The site in question asks a binder to satisfy several kinds of chemistry at once. Aromatic and aliphatic side chains lie beside acidic ones, and loops expose backbone groups that need hydrogen-bond partners once water is displaced. The target is a domain of human calpain-13 (UniProt Q6MZZ7), and the binder is a nanobody. All structures and binding effects here are computed, and none has been measured.

Target sequence: TFKDETFPAADSSIGQKLLQEKRLSNVIWKRPQDLPGGPPHFILDDISRFDIQQGGAADCWFLAALGSLTQNPQYRQKILMVQSFSHQYAGIFRFRFWQCGQWVEVVIDDRLPVQGDKCLFVRPRHQNQEFWPCLLEKAYAKLLGSYSDLHYGFLEDALVDLTGGVITNIHLHSSPVDLVKAVKTATKAGSLITCATPSGPTDTAQAMENGLVSLHAYTVTGAEQIQYRRGWEEIISLWNPWGWGEAEWRGRWSDGSQEWEETCDPRKSQLHKKREDGEFWMSCQDFQQKFIAMFICSEI

Starting nanobody: QVQLVESGGGLVQPGGSLRLSCAASGFTFSDYRSYTLGWFRQAPGQGLEAVAAISGSGGRTYYADSVKGRFTISRDNSKNTLYLQMNSLRAEDTAVYYCAAHLGYGSYYTSAYDYWGQGTLVTVSS

The predicted pose of the binder on its target:
């Protein structure tokens, strides 16, 4: 099976920043077939943002952009080529990124850094043994130099590296914006939409009492006007690349909130799906107060 | 009203050093939730080039390849001031240098920055 000499299964590929910060020693590298949980898959069923689960690198900026990309079939196809752990398998996987005005192919072996029997960084969804997100993260780490170079990067860079597109930055505190119109227009155009919270009291991403994560990037997945009492409210849906329900918004329009019980909007069951998968709704008013920026990446 | 004012520019010989400062008013850097800050430059007849950026917390930095190892960006949130230490200066570093501020997650793109200073001229000449 292939062994990549330019991005080896070694500490140099992780980088000193993460090795020291996370106090990592004796990191083992394994191919997916050597991990517990049964036969590995590159893609199982369809590609979904819910296949992504952030691990030990602070790369939410990349994973939030990737979450939005999964909704665009053409970018999905360009980034995620048809590959498998069975047909013509040689331990080699390929991905494409936009670099310096052109699409560049990045080739990796499938040795992933693990601690115990768990992937150290992006993890496959518990029951599926689906490894495209783990391998794509490794390829991006190789492109940037190491897994340490993923640690607290820039969201706009990820959006451009995945699309070659143009960024519109909407500053949520500094100007009025019709969020529902902006999100619906961008979605119809196939644009990628992400957003970010400000930093908290530390320089690390941390879950807050309201369920949001500080210094963190989210995927914007939709926006709607919804009937509520004798009027309308504007709501926006977001996806947290942590992939866990425990870090979901707990305020108005959150899962299980009073607002969902009280709305008479006929689309209630279509919009409100109670799952602990990192996706949630919040009012646009709360969004503008709690988030600092929304980024729309559009095709040239 | 947000204002950014650069200082510290001037004439310097190749191999020399300069320290640029950017004083901010109308907002505070000590609000750990606020701004990614950056330095940009424009040489005569050229487009605007990103030089360096630093995150709101100060924990993350970016440098253009042309300045890596020679320039250091820093911020002093207590003084509401951004700095660019420029060492080993070269003739090609001659430009007007701009301080800029961006709300939110980090960025290297000029279109992401909302607030700009008026610039300070740096001339590197033998």
């Amino acid at each position: 099976t292939f062994k990549d000499e330019t991005f080896p299964a070694a500490d140099s590929s992780i980088g000193q920043k993460l090795l020291q910060e996370k106090r990592l020693s004796n990191v083992i590298w394994k191919r997916p077939q050597d991990l517990p949980g049964g036969p590995p898959h590159f893609i199982l069923d369809d590609i979904s943002r819910f296949d992504i689960q952030q691990g030990g690198a602070a790369d939410c900026w990349f994973l939030a952009a990737l979450g939005s990309l999964t909704q665009n079939p053409q970018y999905r196809q360009k980034i995620l080529m048809v590959q498998s752990f069975s047909h013509q398998y040689a331990g080699i996987f390929r991905f494409r990124f936009w670099q310096c005005g052109q699409w560049v192919e990045v080739v990796i072996d499938d040795r992933l850094p693990v601690q115990g029997d768990k992937c150290l960084f992006v993890r496959p969804r518990h029951q599926n043994q689906e490894f495209w997100p783990c391998l794509l993260e490794k390829a991006y780490a190789k492109l940037l130099g190491s897994y340490s170079d993923l640690h607290y990067g820039f969201l706009e860079d990820a959006l451009v590296d995945l699309t070659g597109g143009v960024i519109t930055n909407i500053h949520l505190h500094s100007s009025p914006v019709d969020l529902v119109k902006a999100v619906k227009t961008a979605t119809k155009a196939g644009s990628l939409i992400t957003c970010a919270t400000p930093s908290g009291p530390t320089d690390t991403a941390q879950a807050m009492e309201n369920g949001l994560v500080s210094l963190h990037a989210y995927t914007v997945t939709g926006a709607e006007q919804i009937q509520y009492r004798r009027g309308w409210e504007e709501i926006i849906s977001l996806w947290n690349p942590w992939g866990w329900g425990e870090a979901e918004w707990r305020g108005r329009w959150s899962d299980g909130s009073q607002e969902w019980e009280e709305t008479c909007d006929p689309r209630k069951s279509q919009l409100h799906k109670k799952r602990e998968d990192g996706e949630f709704w919040m009012s646009c008013q709360d969004f503008q107060q709690k988030f600092i920026a929304m980024f729309i990446c559009s095709e040239i | 009203q947000v204002q950014l004012v650069e200082s510290g520019g001037g004439l310097v010989q190749p191999g020399g050093s300069l320290r640029l400062s950017c004083a901010a008013s109308g907002f505070t850097f000590s609000d750990y939730r606020s701004y990614t800050l950056g330095w940009f430059r424009q040489a005569p007849g050229q487009g605007l080039e990103a030089v360096a950026a630093i995150s709101g917390s100060g924990g993350r930095t970016y440098y253009a390849d042309s300045v890596k190892g020679r320039f250091t960006i820093s911020r002093d949130n207590s003084k509401n001031t951004l700095y660019l230490q420029m060492n080993s200066l070269r003739a090609e570093d001659t430009a007007v240098y701009y301080c800029a501020a961006h709300l939110g997650y980090g960025s290297y793109y000029t279109s992401a920055y909302d607030y700009w200073g008026q610039g300070t001229l740096v001339t590197v000449s033998s």

Numbering runs sequentially along each chain and follows no antibody scheme. Replacements are always in the binder, within its loops CDR1, CDR2 and CDR3. The starting nanobody cannot be placed reliably on the target.

Trial 1, S55T+G56H+S107T, leaves predicted binding unchanged. The replacements add bulk to CDR2 and CDR3, but the placement stays too uncertain for contacts to be assigned. The starting sequence is retained.

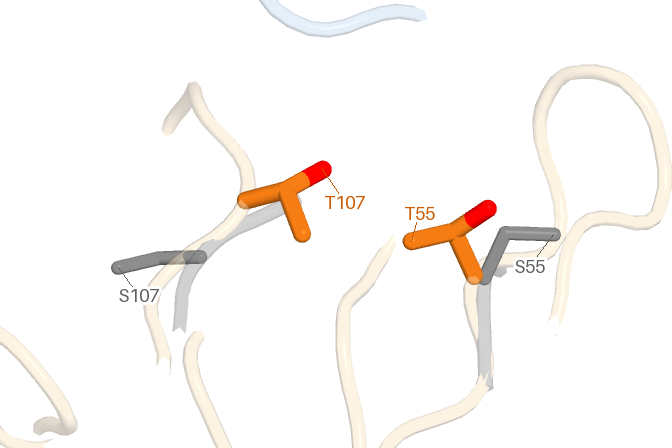
S107T and S55T, with the old binder laid onto the new pose; old side chains are gray, new ones orange and target residues blue, though none is near enough to appear here. Only one of the repeated predictions is pictured each time, with dashes for its possible hydrogen bonds; the description keeps to bonds found in a majority of the models.

Trial 2, T36A+G56T+G58S, is predicted to be neutral. Trimming a CDR1 threonine and giving two CDR2 glycines hydroxyl side chains still produces no dependable pose, so nothing is carried forward.

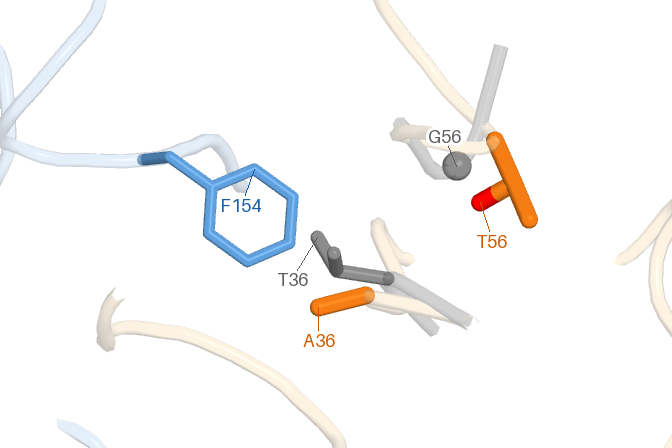
T36A and G56T near target F154, with the old binder laid onto the new pose.

Trial 3, S30Y+S55T, is predicted to strengthen binding greatly. A defined pose appears, in which binder Y30 lies against target H173, P198 and I292 and hydrogen-bonds to the backbone of F291. Binder T55 rests on target F154. Added nonpolar surface plausibly helps, although S55T did not suffice in trial 1 and neither replacement is tested alone. This becomes the best design so far.

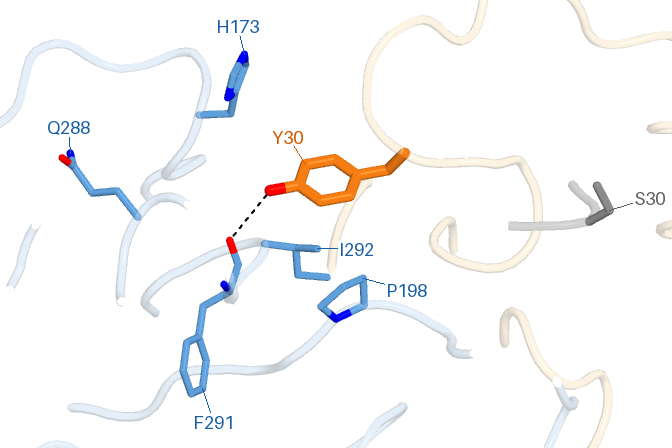
S30Y among target H173, P198, F291 and I292, with the old binder superimposed on the new pose.

Trial 4, S34L+S57Y+G59E, is predicted to be severely damaging. Beforehand, binder S34 hydrogen-bonds to target S199, binder S57 touches target D203, and the backbone of binder G59 bonds to target K17. Afterward, no reliable pose remains. Leucine cannot reproduce serine's side-chain hydrogen bonds, but any of these larger residues could be responsible. The set is discarded.

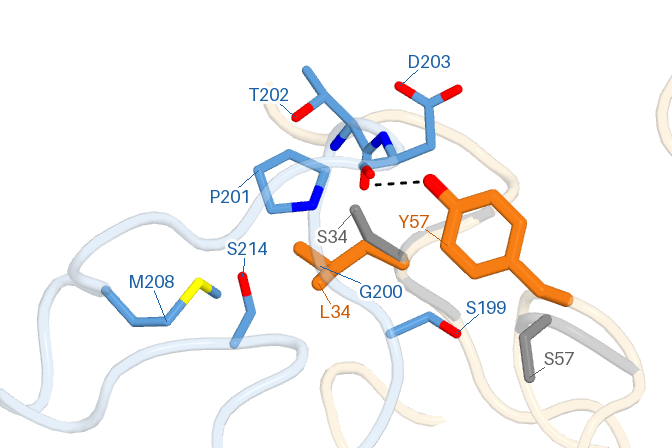
S57Y and S34L beside the target loop from S199 to D203, with the old binder superimposed on the new pose.

In trial 5, Y30S+S34T+T36A, predicted binding is sharply reduced. The placement again becomes uncertain, taking with it the ring packing of binder Y30, the bonds from binder S34 to target S199, and the faint touch of binder T36 on target F154. Losing the ring is one possible cause. The trial 3 design stands.

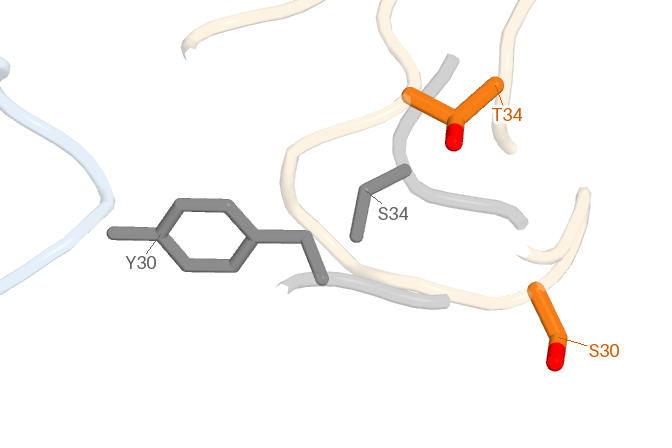
Y30S and S34T, with the old binder laid onto the new pose and no target residue within drawing range.

Trial 6, Y30S+T55S+L103P+S111E+A112F, is predicted to be advantageous, and all five replacements are kept. The pose shifts. Where binder A112 only grazed target E156, F112 covers the target strand residues N169, I170, H171, A293 and F295. Binder position 103 trades a backbone hydrogen bond to target N169 for one to the backbone of S199, staying against I292. Binder S30 now meets target S199, while binder S55 and E111 make only marginal contact.

Both trial 3 replacements are undone here, which suggests that the altered CDR3 supplies a different anchor. Its replacements cannot be credited separately.

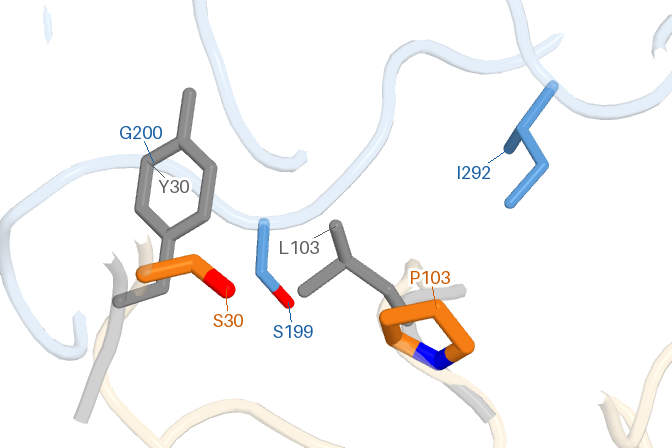
Y30S and L103P with target S199, G200 and I292, the old binder overlaid on the new pose.

Trial 7, S57H+S107T+F112M, is predicted to be beneficial. Binder H57 keeps serine's contact with target Y152 and also reaches D203, hydrogen-bonding to its backbone. Binder T107 preserves a hydrogen bond to target E156, and binder M112 covers the same residues as phenylalanine. Elsewhere, binder R60 gains a salt bridge to target D149. Histidine's longer reach is a plausible but unisolated cause, and all three replacements go forward.

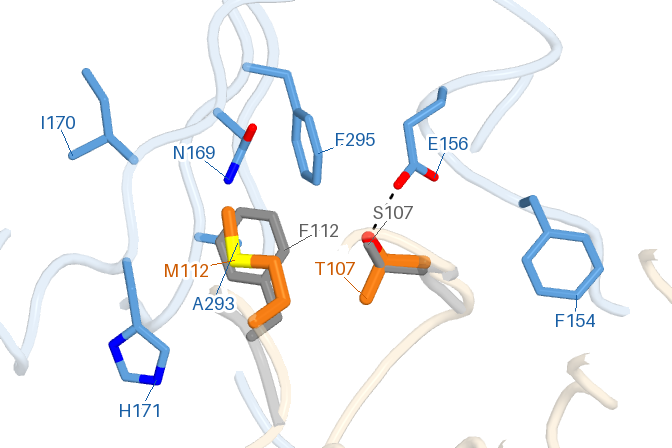
F112M and S107T with target E156, N169, I170, H171, A293 and F295.

Trial 8, H57M, is predicted to be tolerated, with little net change. Methionine still lies against target Y152 and D203 and adds T204, but gives up the backbone hydrogen bond. Extra packing may offset that loss. The binder keeps H57.

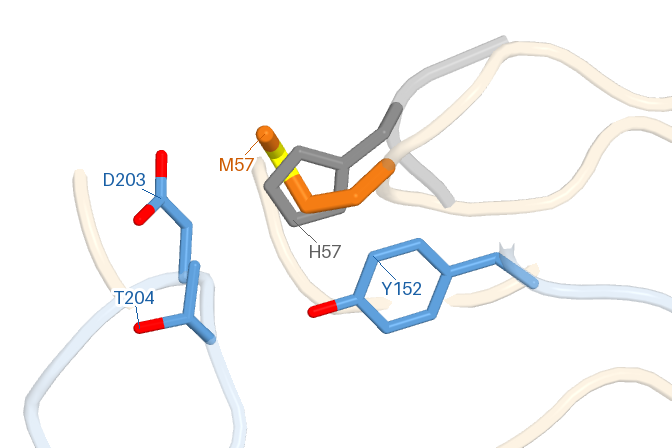
H57M beside target Y152, D203 and T204.

After trial 9, S30Y+S55T+G56H, predicted binding is essentially unchanged. Binder Y30 touches target T202 but loses serine's contact with D203. Binder T55 exchanges a hydrogen bond to the target Y152 backbone for packing against G153 and F154, and binder H56 reaches target Y152 and L215. Gains and losses seem to cancel, and the trial 7 design remains.

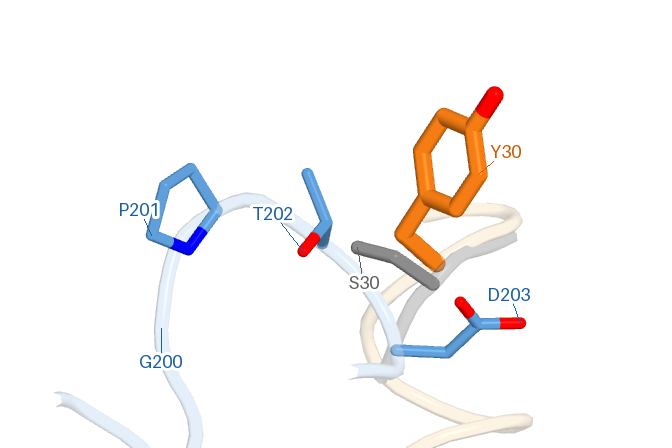
S30Y beside target G200, P201, T202 and D203.

Trial 10, G56N, is predicted to strengthen binding. Glycine scarcely reaches target Y152, whereas asparagine settles against it. CDR1 also adjusts: the backbone of binder S34 gains a hydrogen bond to target S199, although binder D31 approaches the like charge of target D203. The benefit may come from covering the tyrosine or from restricting a flexible loop. N56 joins the best design so far.

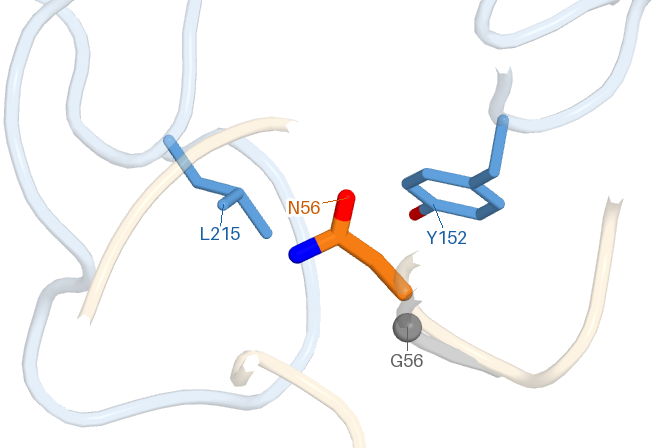
G56N with target Y152 and L215.

Trial 11, S30Y+S55T+H57S, is predicted to weaken binding. Binder S57 still touches target Y152 and gains a backbone bond to K17, but lacks histidine's hydrogen bonds to Y152 and the D203 backbone. Binder T55 retains serine's contacts, and binder Y30 lies on target S199 and G200. Since methionine is tolerated at position 57, lost reach toward target D203 may matter more than hydrogen bonding alone, though the replacements are confounded. None is kept.

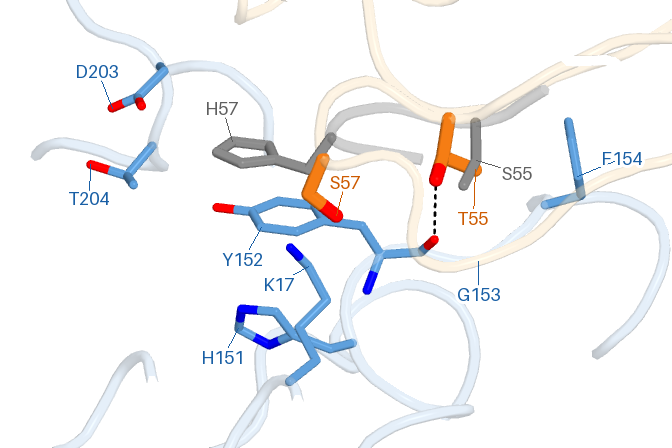
S55T and H57S with target K17, Y152, G153, F154 and D203.

Trial 12, E111D, is predicted to be neutral. Either acid only brushes target N169 and H171, so shortening the side chain while preserving its charge probably disturbs little. Binder E111 stays.

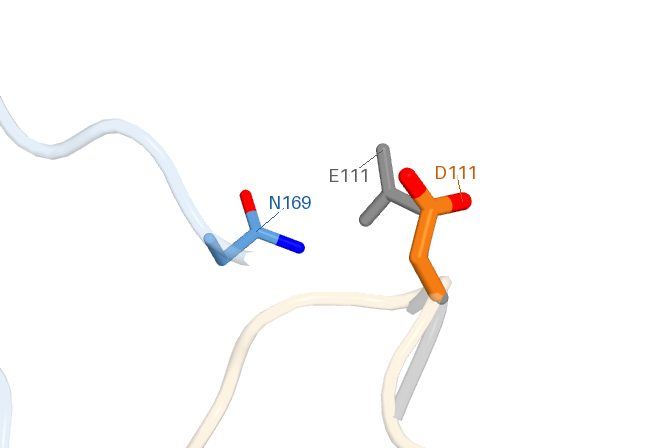
E111D near target N169.

With trial 13, S30Y+N56H, predicted binding is reduced. Binder H56 adds target L215 to the Y152 contact, and binder Y30 rests on target S199 and G200, but binder R33 loses its salt bridge to target D203. Both new residues were part of a neutral set in trial 9. Here histidine displaces a beneficial asparagine instead of glycine, which may explain the difference. The trial 10 design is retained.

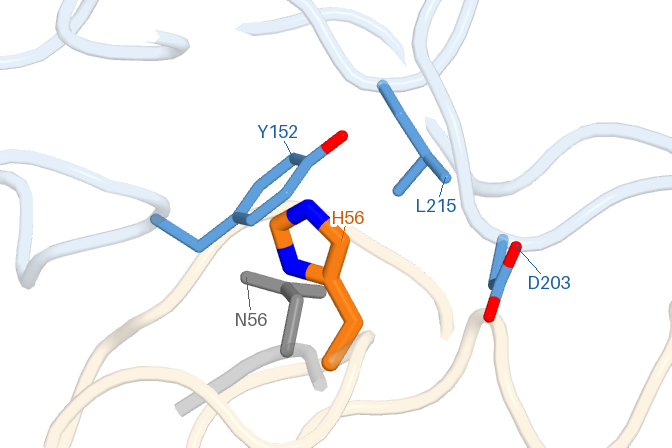
N56H with target Y152, D203 and L215.

Trial 14, M112Y, is predicted to be slightly advantageous and is adopted. Tyrosine occupies much the same target patch as methionine, extends to I292, and hydrogen-bonds to N169 and the backbones of I170 and H171. A ring with a polar tip appears to suit nonpolar surface bordered by exposed backbone. Losses elsewhere, including a hydrogen bond from binder D114 to target H171, may limit the gain.

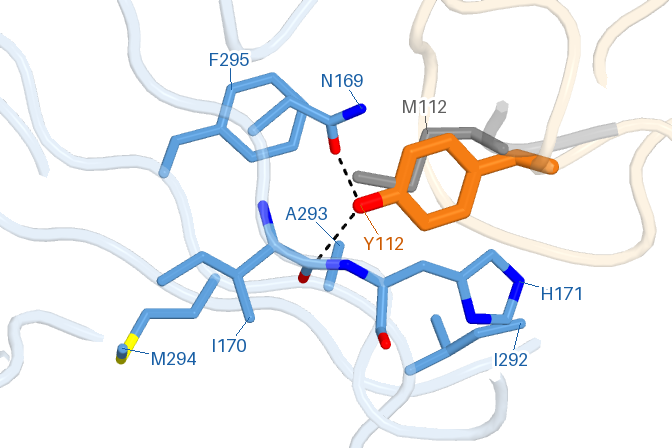
M112Y among target N169, I170, H171, I292, A293 and F295.

Trial 15, S55N, is predicted to be strongly deleterious and is dropped. Asparagine retains the hydrogen bond to the target Y152 backbone but loses packing against G153 and F154, and binder F29 leaves target G200 and P201. The longer amide may fit poorly where serine or threonine can sit, though these contacts only partly explain so large an effect.

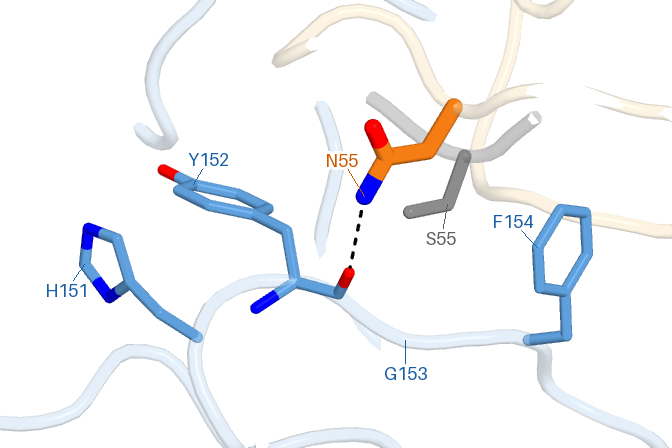
S55N beside target H151, Y152, G153 and F154.

The best design overall comes from trial 14. It carries G56N+S57H+L103P+S107T+S111E+A112Y, its interface is modelled with confidence, and its predicted binding is greatly improved over the start.

Final nanobody: QVQLVESGGGLVQPGGSLRLSCAASGFTFSDYRSYTLGWFRQAPGQGLEAVAAISNHGGRTYYADSVKGRFTISRDNSKNTLYLQMNSLRAEDTAVYYCAAHPGYGTYYTEYYDYWGQGTLVTVSS

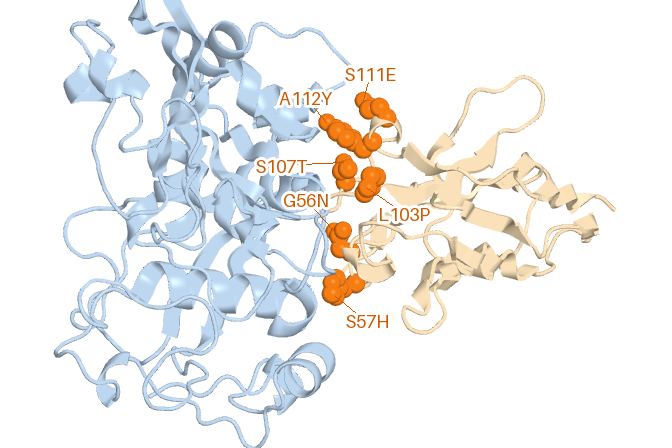
The final complex, with the target pale blue, the binder pale orange and side chains that differ from the start as orange spheres.

The predictions favor a large side chain at binder position 112, over the target strands bearing N169 and F295. Phenylalanine and methionine both cover this patch, and tyrosine has a slight edge over methionine. Nearby, the backbone of binder P103 pairs with target S199, and a hydroxyl at binder position 107 bonds to target E156. Binder Y105, Y108 and Y109, never varied, contribute packing against target W61, F154 and F295 respectively, while position 111 accepts either acid alongside M112.

Around target Y152, the predictions favor a compact serine at binder position 55, asparagine at 56, and histidine or methionine at 57, long enough to reach target D203. They disfavor asparagine at 55 most clearly. Evidence from combined replacements also cautions against shortening 57 or enlarging S34, and shows no advantage for tyrosine at 30 once the pose has shifted.